How does an antibody grip a surface where charged and polar side chains lie among a few greasy ones, and where short loops between helices leave backbone groups open to hydrogen bonding? That is the problem posed by this site on a DNA-binding helix-turn-helix protein from Bacteroidales.

The target sequence: MNIKEQIQKRGFTVSQVAALMTNKNGGKGITQSSLSQIINGNPSLDKLKEIASIIGISVSELLQDETSNIIICPVCGAKLELNKKEE

The starting antibody Fv: VH: QVQLVQSGAEVKKPGASVKVSCKASGYTSEDYTISWVRQAPGQGIEWMGWIEFEEGETNYAQKVQGRVTMTTDRSTSTAYMDLRSLRSDDTAVYYCARSPEKGGGIPFMEYGFAVWGQGTTVTVSS VL: DVVMTQSPLSLPVTLGQPASISCRSSQSLLFNGGDQALNWFQQRPGQSPRRLIYKVSNRSSGVPDRFSGSGSGTDFTLKISRVEAEDVGFYYCMQALKTPFTFGGGTKVEIK

Co-folded model of the target and the binder:
């Protein structure tokens, strides 16, 4: 799971997303370093939903593995592999 | 107000490197991102990547990943694009383009590529 | 990657007549059910590209009102209501929804 790559794929920098995240007081904006710590750590589902909403994708797309044949289960977090099937 | 002035034309041999500069002139107090694109002769426009000026965050197009390094120098308001292991198909005009990074908007769809440099011709020939 | 396809590739026009350029994307450019990440650029002979239109239909500062953009989803159009001599050059659409940002192949507008 590479949340930074998904942020960048949608045309955002980490700083731009951080400026739109909700802070402890309910207002807008956290530091770039705080968001970096969140995305490099173990972010909560609420944080994942917030990031996904800001960059305009679903949580399942946010959690999608770098390879297009692997997706992340949005409920359980398991890696699922899509295989091309011949007849 | 803001102008982007690029370094001069370069002629290189295959295997060499080139470093193109992009200097912002005028007042530039806001955070911004510099994108690099190129246009080969008789061809369309290809995005190569960006660098966020203040924090140095980079995003490189897969096609040039591993051969490109983008950097900034805050003291001179200059961005650099270094392309290594040049091939003849790297012959192109290279452009920098500025996007403001501040606040509240959808980044490149609304603010992107609003100001362009004049272009730098890089010729790679044996 | 999002593939951008422009037509026509060459567009000879008579001065004072309308011109229309089509751009099609391989994926919807809709962001969160609202704005659409489609921009248009003009490149006059010997010059850098210049942004004409952003978010489908918004003219950039200094762009004459004879330029207009429309479309939705995957199909977009740039129109020049009355072509002037200074409109000669290449026109490119670009999607700004996903990196790598991708451009259409270009449309050459020339006076016949």
């Amino acid at each position: 799971m590479n949340i930074k790559e998904q942020i960048q794929k949608r045309g955002f920098t980490v700083s731009q997303v951080a400026a739109l995240m909700t802070n402890k007081n309910g207002g807008k904006g956290i530091t770039q370093s705080s968001l970096s710590q969140i995305i490099n750590g173990n972010p909560s589902l609420d944080k994942l939903k917030e990031i996904a909403s800001i960059i305009g994708i679903s949580v399942s797309e946010l959690l999608q593995d770098e390879t297009s044949n692997i997706i992340i289960c949005p409920v359980c977090g398991a890696k699922l592999e899509l295989n091309k099937k011949e007849e | 107000q803001v102008q982007l002035v690029q370094s001069g034309a370069e002629v290189k041999k295959p295997g060499a490197s080139v470093k193109v500069s992009c200097k912002a002139s005028g007042y530039t107090s806001e955070d911004y991102t510099i994108s690099w694109v190129r246009q080969a002769p008789g061809q369309g426009i290809e995005w190569m990547g960006w660098i966020e000026f203040e924090e140095g965050e980079t995003n490189y197009a897969q096609k040039v990943q591993g051969r490109v390094t983008m950097t900034t120098d805050r003291s001179t308001s200059t961005a650099y694009m270094d392309l290594r292991s040049l091939r003849s198909d790297d012959t192109a005009v290279y452009y920098c383009a500025r996007s403001p990074e501040k606040g509240g908007g959808i980044p490149f769809m609304e603010y992107g590529f609003a100001v362009w440099g004049q272009g730098t011709t890089v010729t790679v020939s044996s | 990657d999002v593939v951008m396809t422009q037509s026509p590739l060459s567009l000879p026009v008579t001065l004072g007549q309308p011109a229309s350029i089509s751009c099609r994307s391989s994926q919807s450019l809709l962001f969160n059910g609202g704005d659409q990440a489609l921009n248009w650029f003009q490149q006059r002979p010997g010059q850098s590209p210049r942004r004409l239109i952003y978010k489908v239909s918004n003219r950039s500062s200094g762009v004459p009102d004879r330029f207009s953009g429309s479309g939705s989803g995957t199909d977009f159009t740039l129109k020049i209501s009355r072509v002037e001599a200074e409109d000669v050059g290449f026109y490119y659409c670009m999607q700004a929804l996903k990196t790598p940002f991708t451009f259409g192949g270009g449309t050459k507008v020339e006076i016949k």

Binder residues are marked VH or VL, and numbering runs sequentially along each chain. Every structure and binding effect here comes from a computational prediction, not from a laboratory test.

## Round 1: VH N59P

VH N59, in CDR-H2, rests against target Q8 and hydrogen-bonds to its backbone. What does VH N59P do to affinity?

Predicted affinity decreases, and we keep the starting sequence as our working design. No reliable pose emerges, but proline cannot donate a hydrogen bond and also constrains the backbone, either of which could explain the loss.

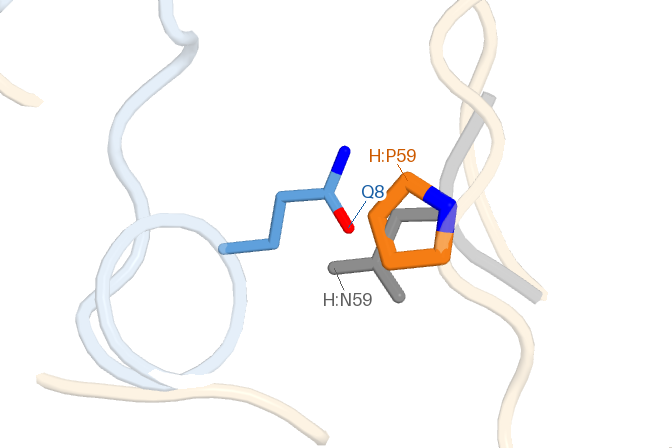
VH N59P beside target Q8, with the old side chain gray, the new one orange and the target blue. The close-ups each come from a single predicted structure, whose polar contacts are dashed; some don't hold up in repeat predictions, and the text doesn't count them.

## Round 2: VH K102D

VH K102, in CDR-H3, has no steady hold on the target. What is the verdict on reversing its charge with K102D?

The prediction is indifferent, so lysine stays. Aspartate finds no partner either, suggesting that charge matters little at this position.

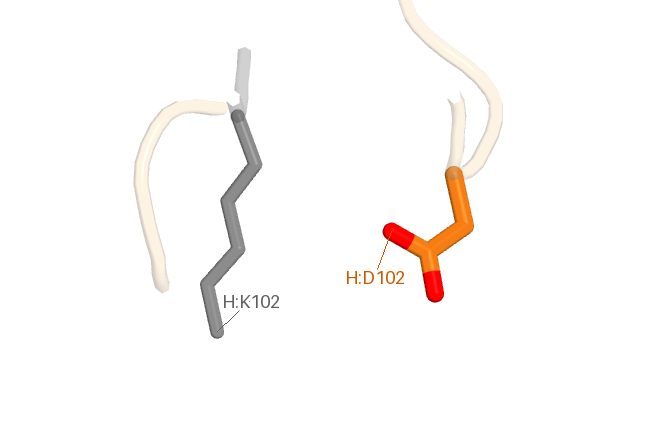
VH K102D, with the old binder overlaid on the new pose and no target residue near enough to draw.

## Round 3: VH E55D and VL L97F

VH E55, in CDR-H2, grazes target S15 and Q32, while VL L97, in CDR-L3, lies against target R10. How should we characterise binding with both VH E55D and VL L97F?

Predicted binding is severely impaired, and both are dropped. The complex cannot be placed with confidence. The bulkier ring may crowd R10, or the shorter acid may sit badly, but we cannot separate the two.

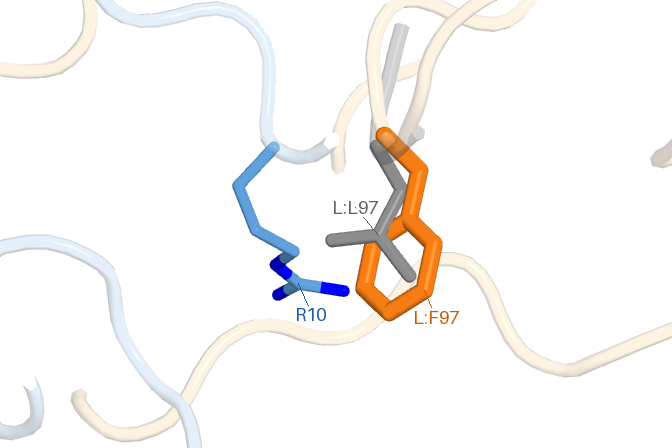
VL L97F beside target R10.

## Round 4: VH G104N

VH G104, in CDR-H3, makes no lasting target contact. Does the G104N variant outperform the working design?

No, predicted binding is on par, and glycine remains. Asparagine also fails to engage, so its amide apparently has nothing to bond with on the target.

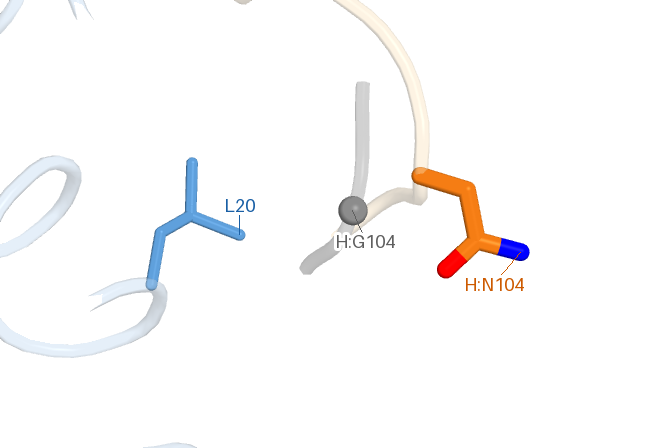
VH G104N with target L20.

## Round 5: VH E55S and VH E57G

VH E55 only brushes target S15 and Q32. VH E57 sits against target K4, T13 and V14, and hydrogen-bonds to Q8 and the V14 backbone. Would E55S with E57G hurt binding?

No, the prediction shows no real effect, and the pair is not kept. Serine grazes Q32, while glycine gives up all the glutamate's contacts. VH N59 also loses its bond to the target Q8 backbone, and VL N32 its packing with target G56. The contacts do not explain why so much loss is tolerated.

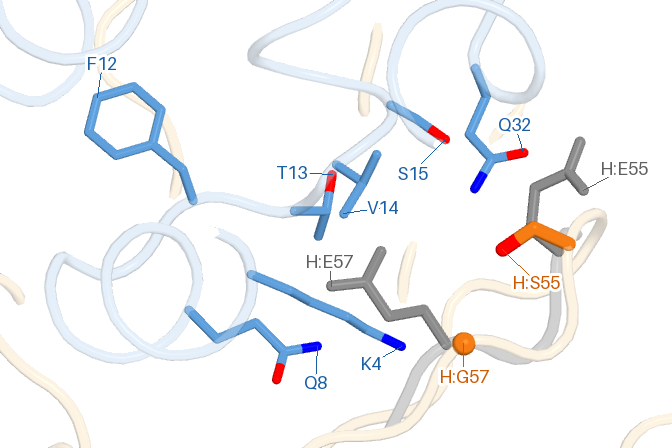
VH E55S and E57G with target K4, Q8, T13, V14, S15 and Q32.

## Round 6: VL T99L

VL T99, in CDR-L3, hydrogen-bonds to the backbone of target Q8 and K9. It also leans on K9 and pairs with it backbone to backbone. How does T99L affect affinity?

Computed affinity falls, so threonine stays. There is no trustworthy pose to inspect, but leucine is larger and lacks the hydroxyl, so it probably cannot fit against that backbone in the same way.

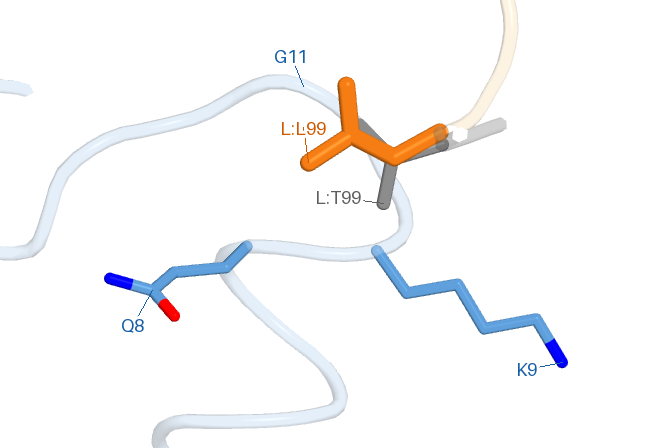
VL T99L with target Q8, K9 and G11.

## Round 7: VH G104L

We return to VH G104, which has no steady target partner. What is the verdict on a greasy side chain, G104L?

No real change in binding is predicted, and we keep glycine. Leucine makes no stable contact, so it presumably buries little target surface.

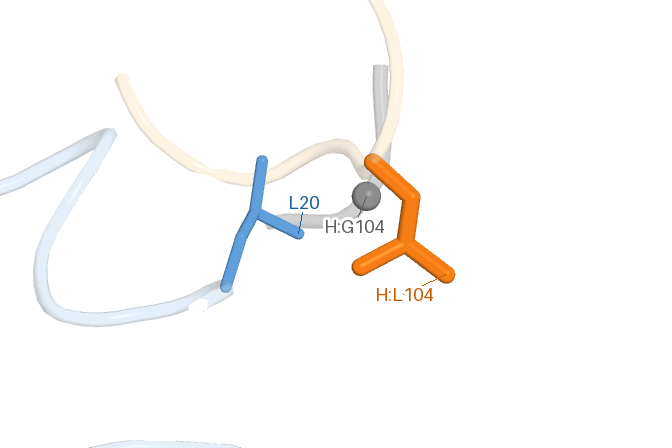
VH G104L with target L20.

## Round 8: VL K98E

VL K98, in CDR-L3, lies against target R10, with their positive charges close together. How would you describe binding after K98E?

Predicted binding improves, and the mutation joins the working design. Glutamate forms a salt bridge with R10 and nestles against target K9, although VL N32 slips off target G56. Turning a repulsion into an attraction is the likely source of the gain.

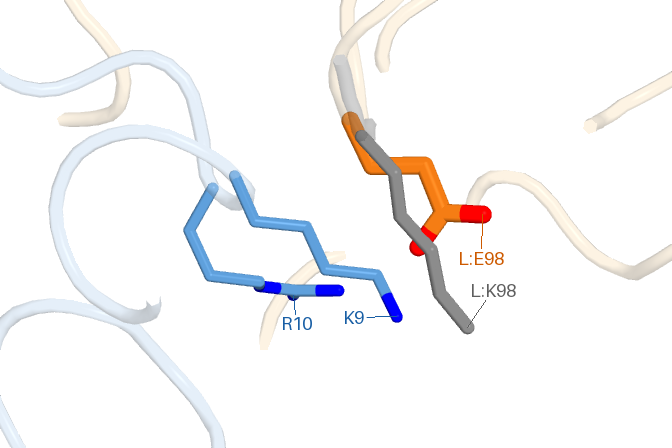
VL K98E with target K9 and R10.

## Round 9: VH G103T

VH G103, in CDR-H3, just skims target L20. Is it fair to say that G103T outperforms the working design?

No, the two are predicted to bind about equally, so glycine stays. Threonine gains no steady contact. VL N32 loses its bond to the target S53 backbone and VL F101 leaves target G11, at no evident cost.

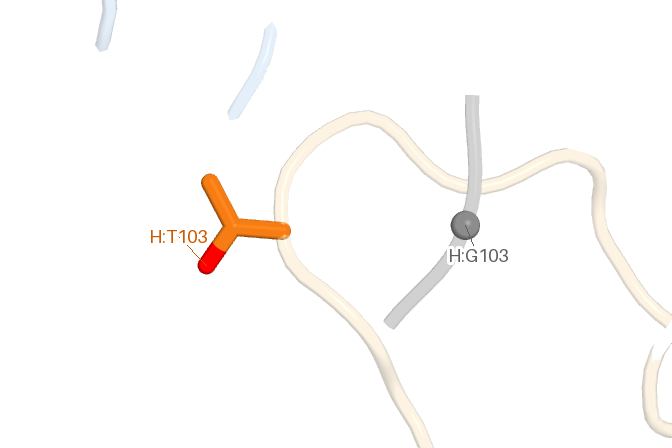
VH G103T, with the old binder overlaid on the new pose and no target residue within drawing range.

## Round 10: VL T99S

VL T99 still bonds to the backbone of target Q8 and K9 through its side chain, and to K9 through its own backbone. Would T99S hurt?

Yes, it is predicted to weaken binding, and we discard it. Only the backbone pairing with K9 survives here, though VL N32 regains target G56. Serine has a hydroxyl too, so threonine's methyl group probably helps to aim it.

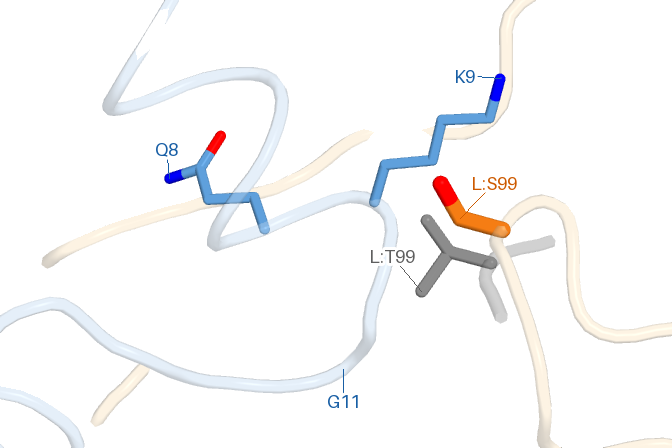
VL T99S with target Q8, K9 and G11.

## Round 11: VH E101L and VL N32K

VH E101, in CDR-H3, currently rests on target Q16, and VL N32, in CDR-L1, hydrogen-bonds to the target S53 backbone. What do VH E101L and VL N32K together do to affinity?

Modelled affinity increases, and both are carried forward. Leucine keeps the Q16 contact. Lysine keeps the S53 bond and also lies along target S53, I54 and G56. Its reach and positive charge may suit the carbonyls at this helix end, but neither mutation is tested alone, so neither can claim the credit.

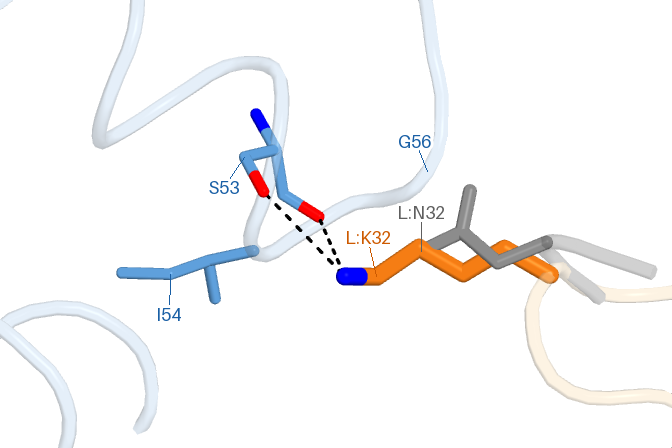
VL N32K with target S53, I54 and G56.

## Round 12: VH G104T

In this updated design, VH G104 still lacks a steady contact. What is the verdict on G104T?

It is favorable: stronger binding is predicted, and we keep it. Threonine only brushes target F12, L20, K28 and I54. VH I106 now meets target G11, VL K32 trades packing with target S53 and I54 for a bond to the I54 backbone, and VH L101 leaves target Q16.

Threonine branches close to the backbone and may shape the loop as asparagine and leucine do not. Those were tried in an earlier design, however, so the surroundings could also account for the difference.

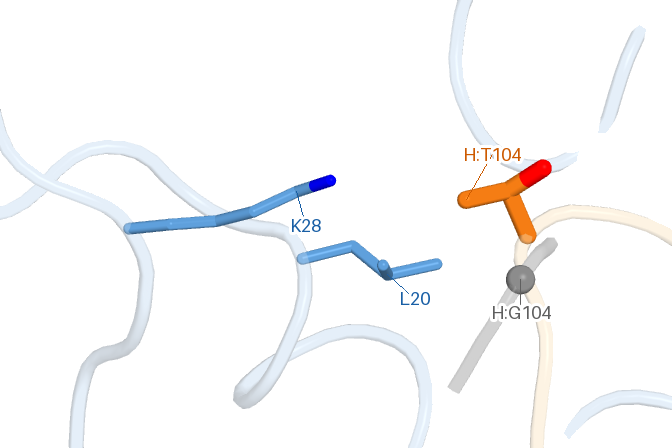
VH G104T with target L20 and K28.

## Round 13: VL T99S

VL T99 now hydrogen-bonds to the target Q8 backbone and pairs main chains with K9. How does binding fare with T99S in this setting?

It is impaired in the prediction, and threonine stays. Serine again keeps the K9 pairing and loses Q8, supporting the idea that the hydroxyl needs holding in place.

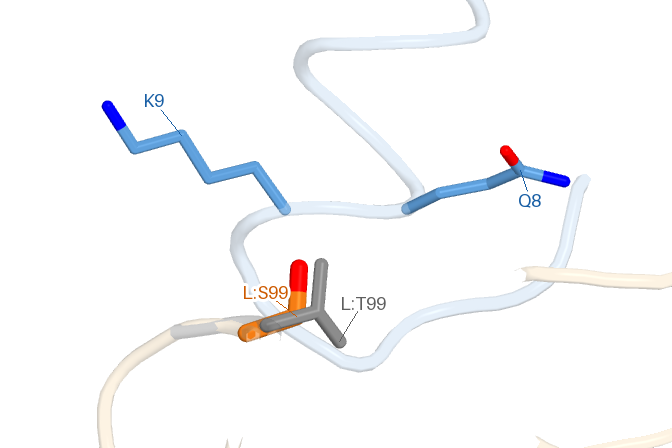
VL T99S with target Q8 and K9.

## Round 14: VL N58S and VL T99S

VL N58, in CDR-L2, has no regular target contact, while VL T99 holds the backbone of target Q8 and K9. Does N58S with T99S outperform the working design?

No, it is predicted to underperform, and neither is kept. VL S58 makes no steady contact, and VL S99 loses the Q8 bond. At target G11, VH P107 replaces VH I106 and F108. Since T99S is unfavorable alone, it probably suffices to explain this.

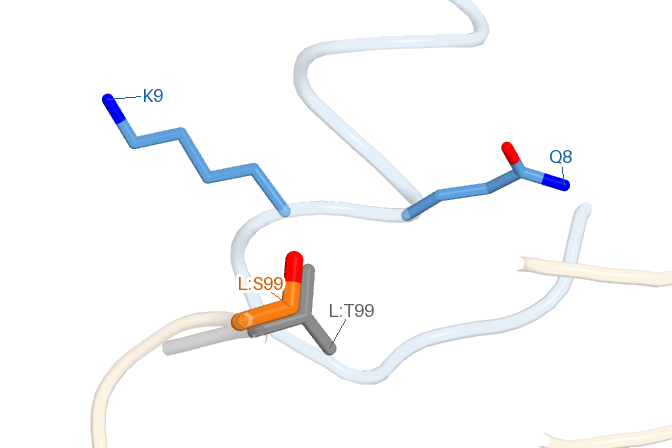
VL T99S in the double mutant, with target Q8 and K9.

## Round 15: VH P107G

VH P107, in CDR-H3, sits against target Q16. Would P107G hurt the binder's grip?

Yes, weaker binding is expected, so proline stays. Glycine makes a backbone hydrogen bond to Q16, and VL F101 reaches target G11. But VH L101 loses target T13, and VH I106 loses target G11 and F12. Proline's rigidity plausibly keeps those neighbors in position.

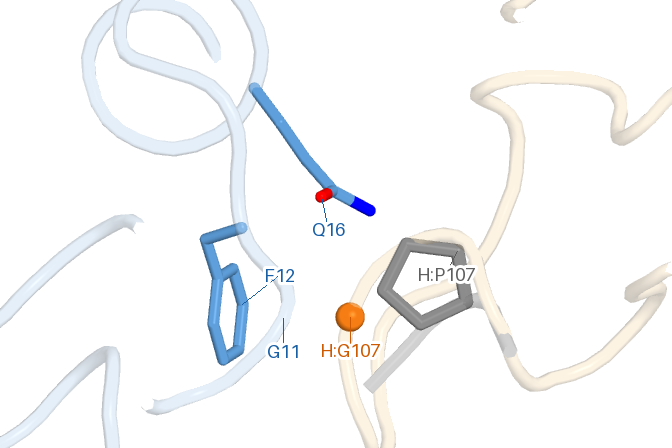
VH P107G with target G11, F12 and Q16.

## Round 16: VH E110V

VH E110, also in CDR-H3, makes no persistent contact with the target. What happens to affinity with E110V?

Predicted affinity drops sharply, and glutamate stays. Valine does not engage the target either, yet the interface shifts. VH N59 loses its bond to target Q8, and VH I106 leaves target G11 and F12. Meanwhile VH L101 gains target Q16, VH P107 meets G11, and VH F108 pairs backbones with G11. The glutamate may support the loop's shape, though the contacts alone do not explain so large a loss.

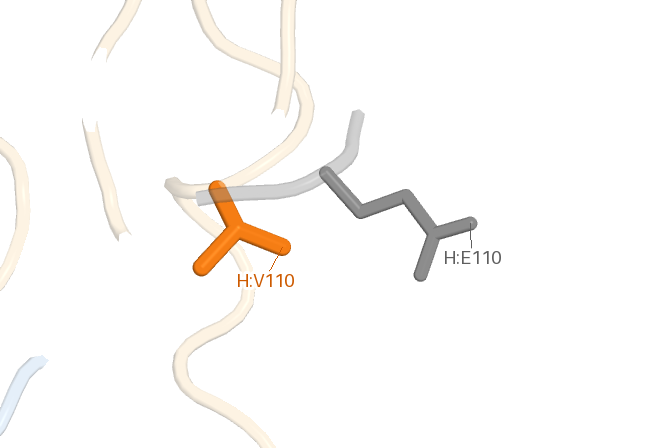
VH E110V, with no target residue close enough to show.

## Round 17: VH G103T

VH G103 now lightly touches target Q16 and L20. What is the verdict on G103T here?

It is unfavorable, with weaker binding predicted, so glycine remains. Threonine settles against target A19, VH L101 moves from target T13 to Q16, and VH P107 meets target G11, while VH I106 loses G11 and F12. The same mutation is neutral in round 9, so the since-altered loop may have less freedom to accommodate it.

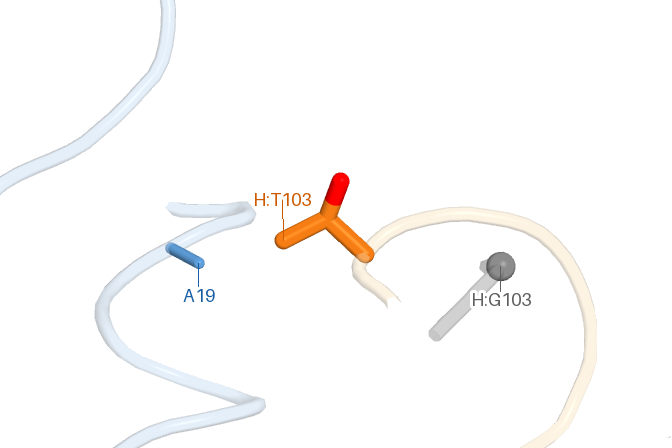
VH G103T with target A19.

## What the target wants

The best design carries VH E101L and G104T with VL N32K and K98E, and is predicted to bind far better than the start, with a confidently modelled interface.

Its sequence: VH: QVQLVQSGAEVKKPGASVKVSCKASGYTSEDYTISWVRQAPGQGIEWMGWIEFEEGETNYAQKVQGRVTMTTDRSTSTAYMDLRSLRSDDTAVYYCARSPLKGTGIPFMEYGFAVWGQGTTVTVSS VL: DVVMTQSPLSLPVTLGQPASISCRSSQSLLFKGGDQALNWFQQRPGQSPRRLIYKVSNRSSGVPDRFSGSGSGTDFTLKISRVEAEDVGFYYCMQALETPFTFGGGTKVEIK

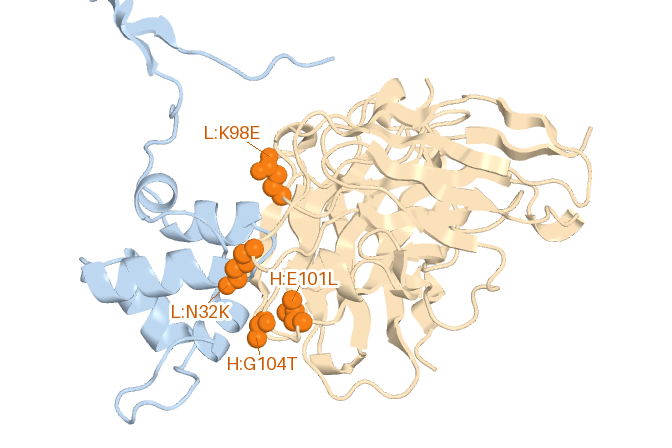
The final complex, with the target pale blue, the binder pale orange and the mutated side chains as orange spheres.

The predictions favor an acid at VL 98 facing target R10, and threonine at VL 99 to bond with the backbone of target Q8 and K9. They favor, as a pair, lysine at VL 32 by the helix end at target S53 and I54, and leucine at VH 101 against target T13.

Around target G11 and F12, the modelled packing comes from hydrophobic VH I106, VH F108 and VL F31. CDR-H2 covers target Q8, T13 and S15 through VH W50, E52 and N59, while VH E57 appears more dispensable than its contacts suggest. CDR-H3 does best with VH G103, T104, P107 and E110, probably for the sake of its shape.

The predictions argue against a positive charge beside target R10, serine or leucine at VL 99, proline at VH 59, and VH E55D combined with VL L97F. They also caution against treating a CDR-H3 residue as free to change just because it makes no steady contact with the target.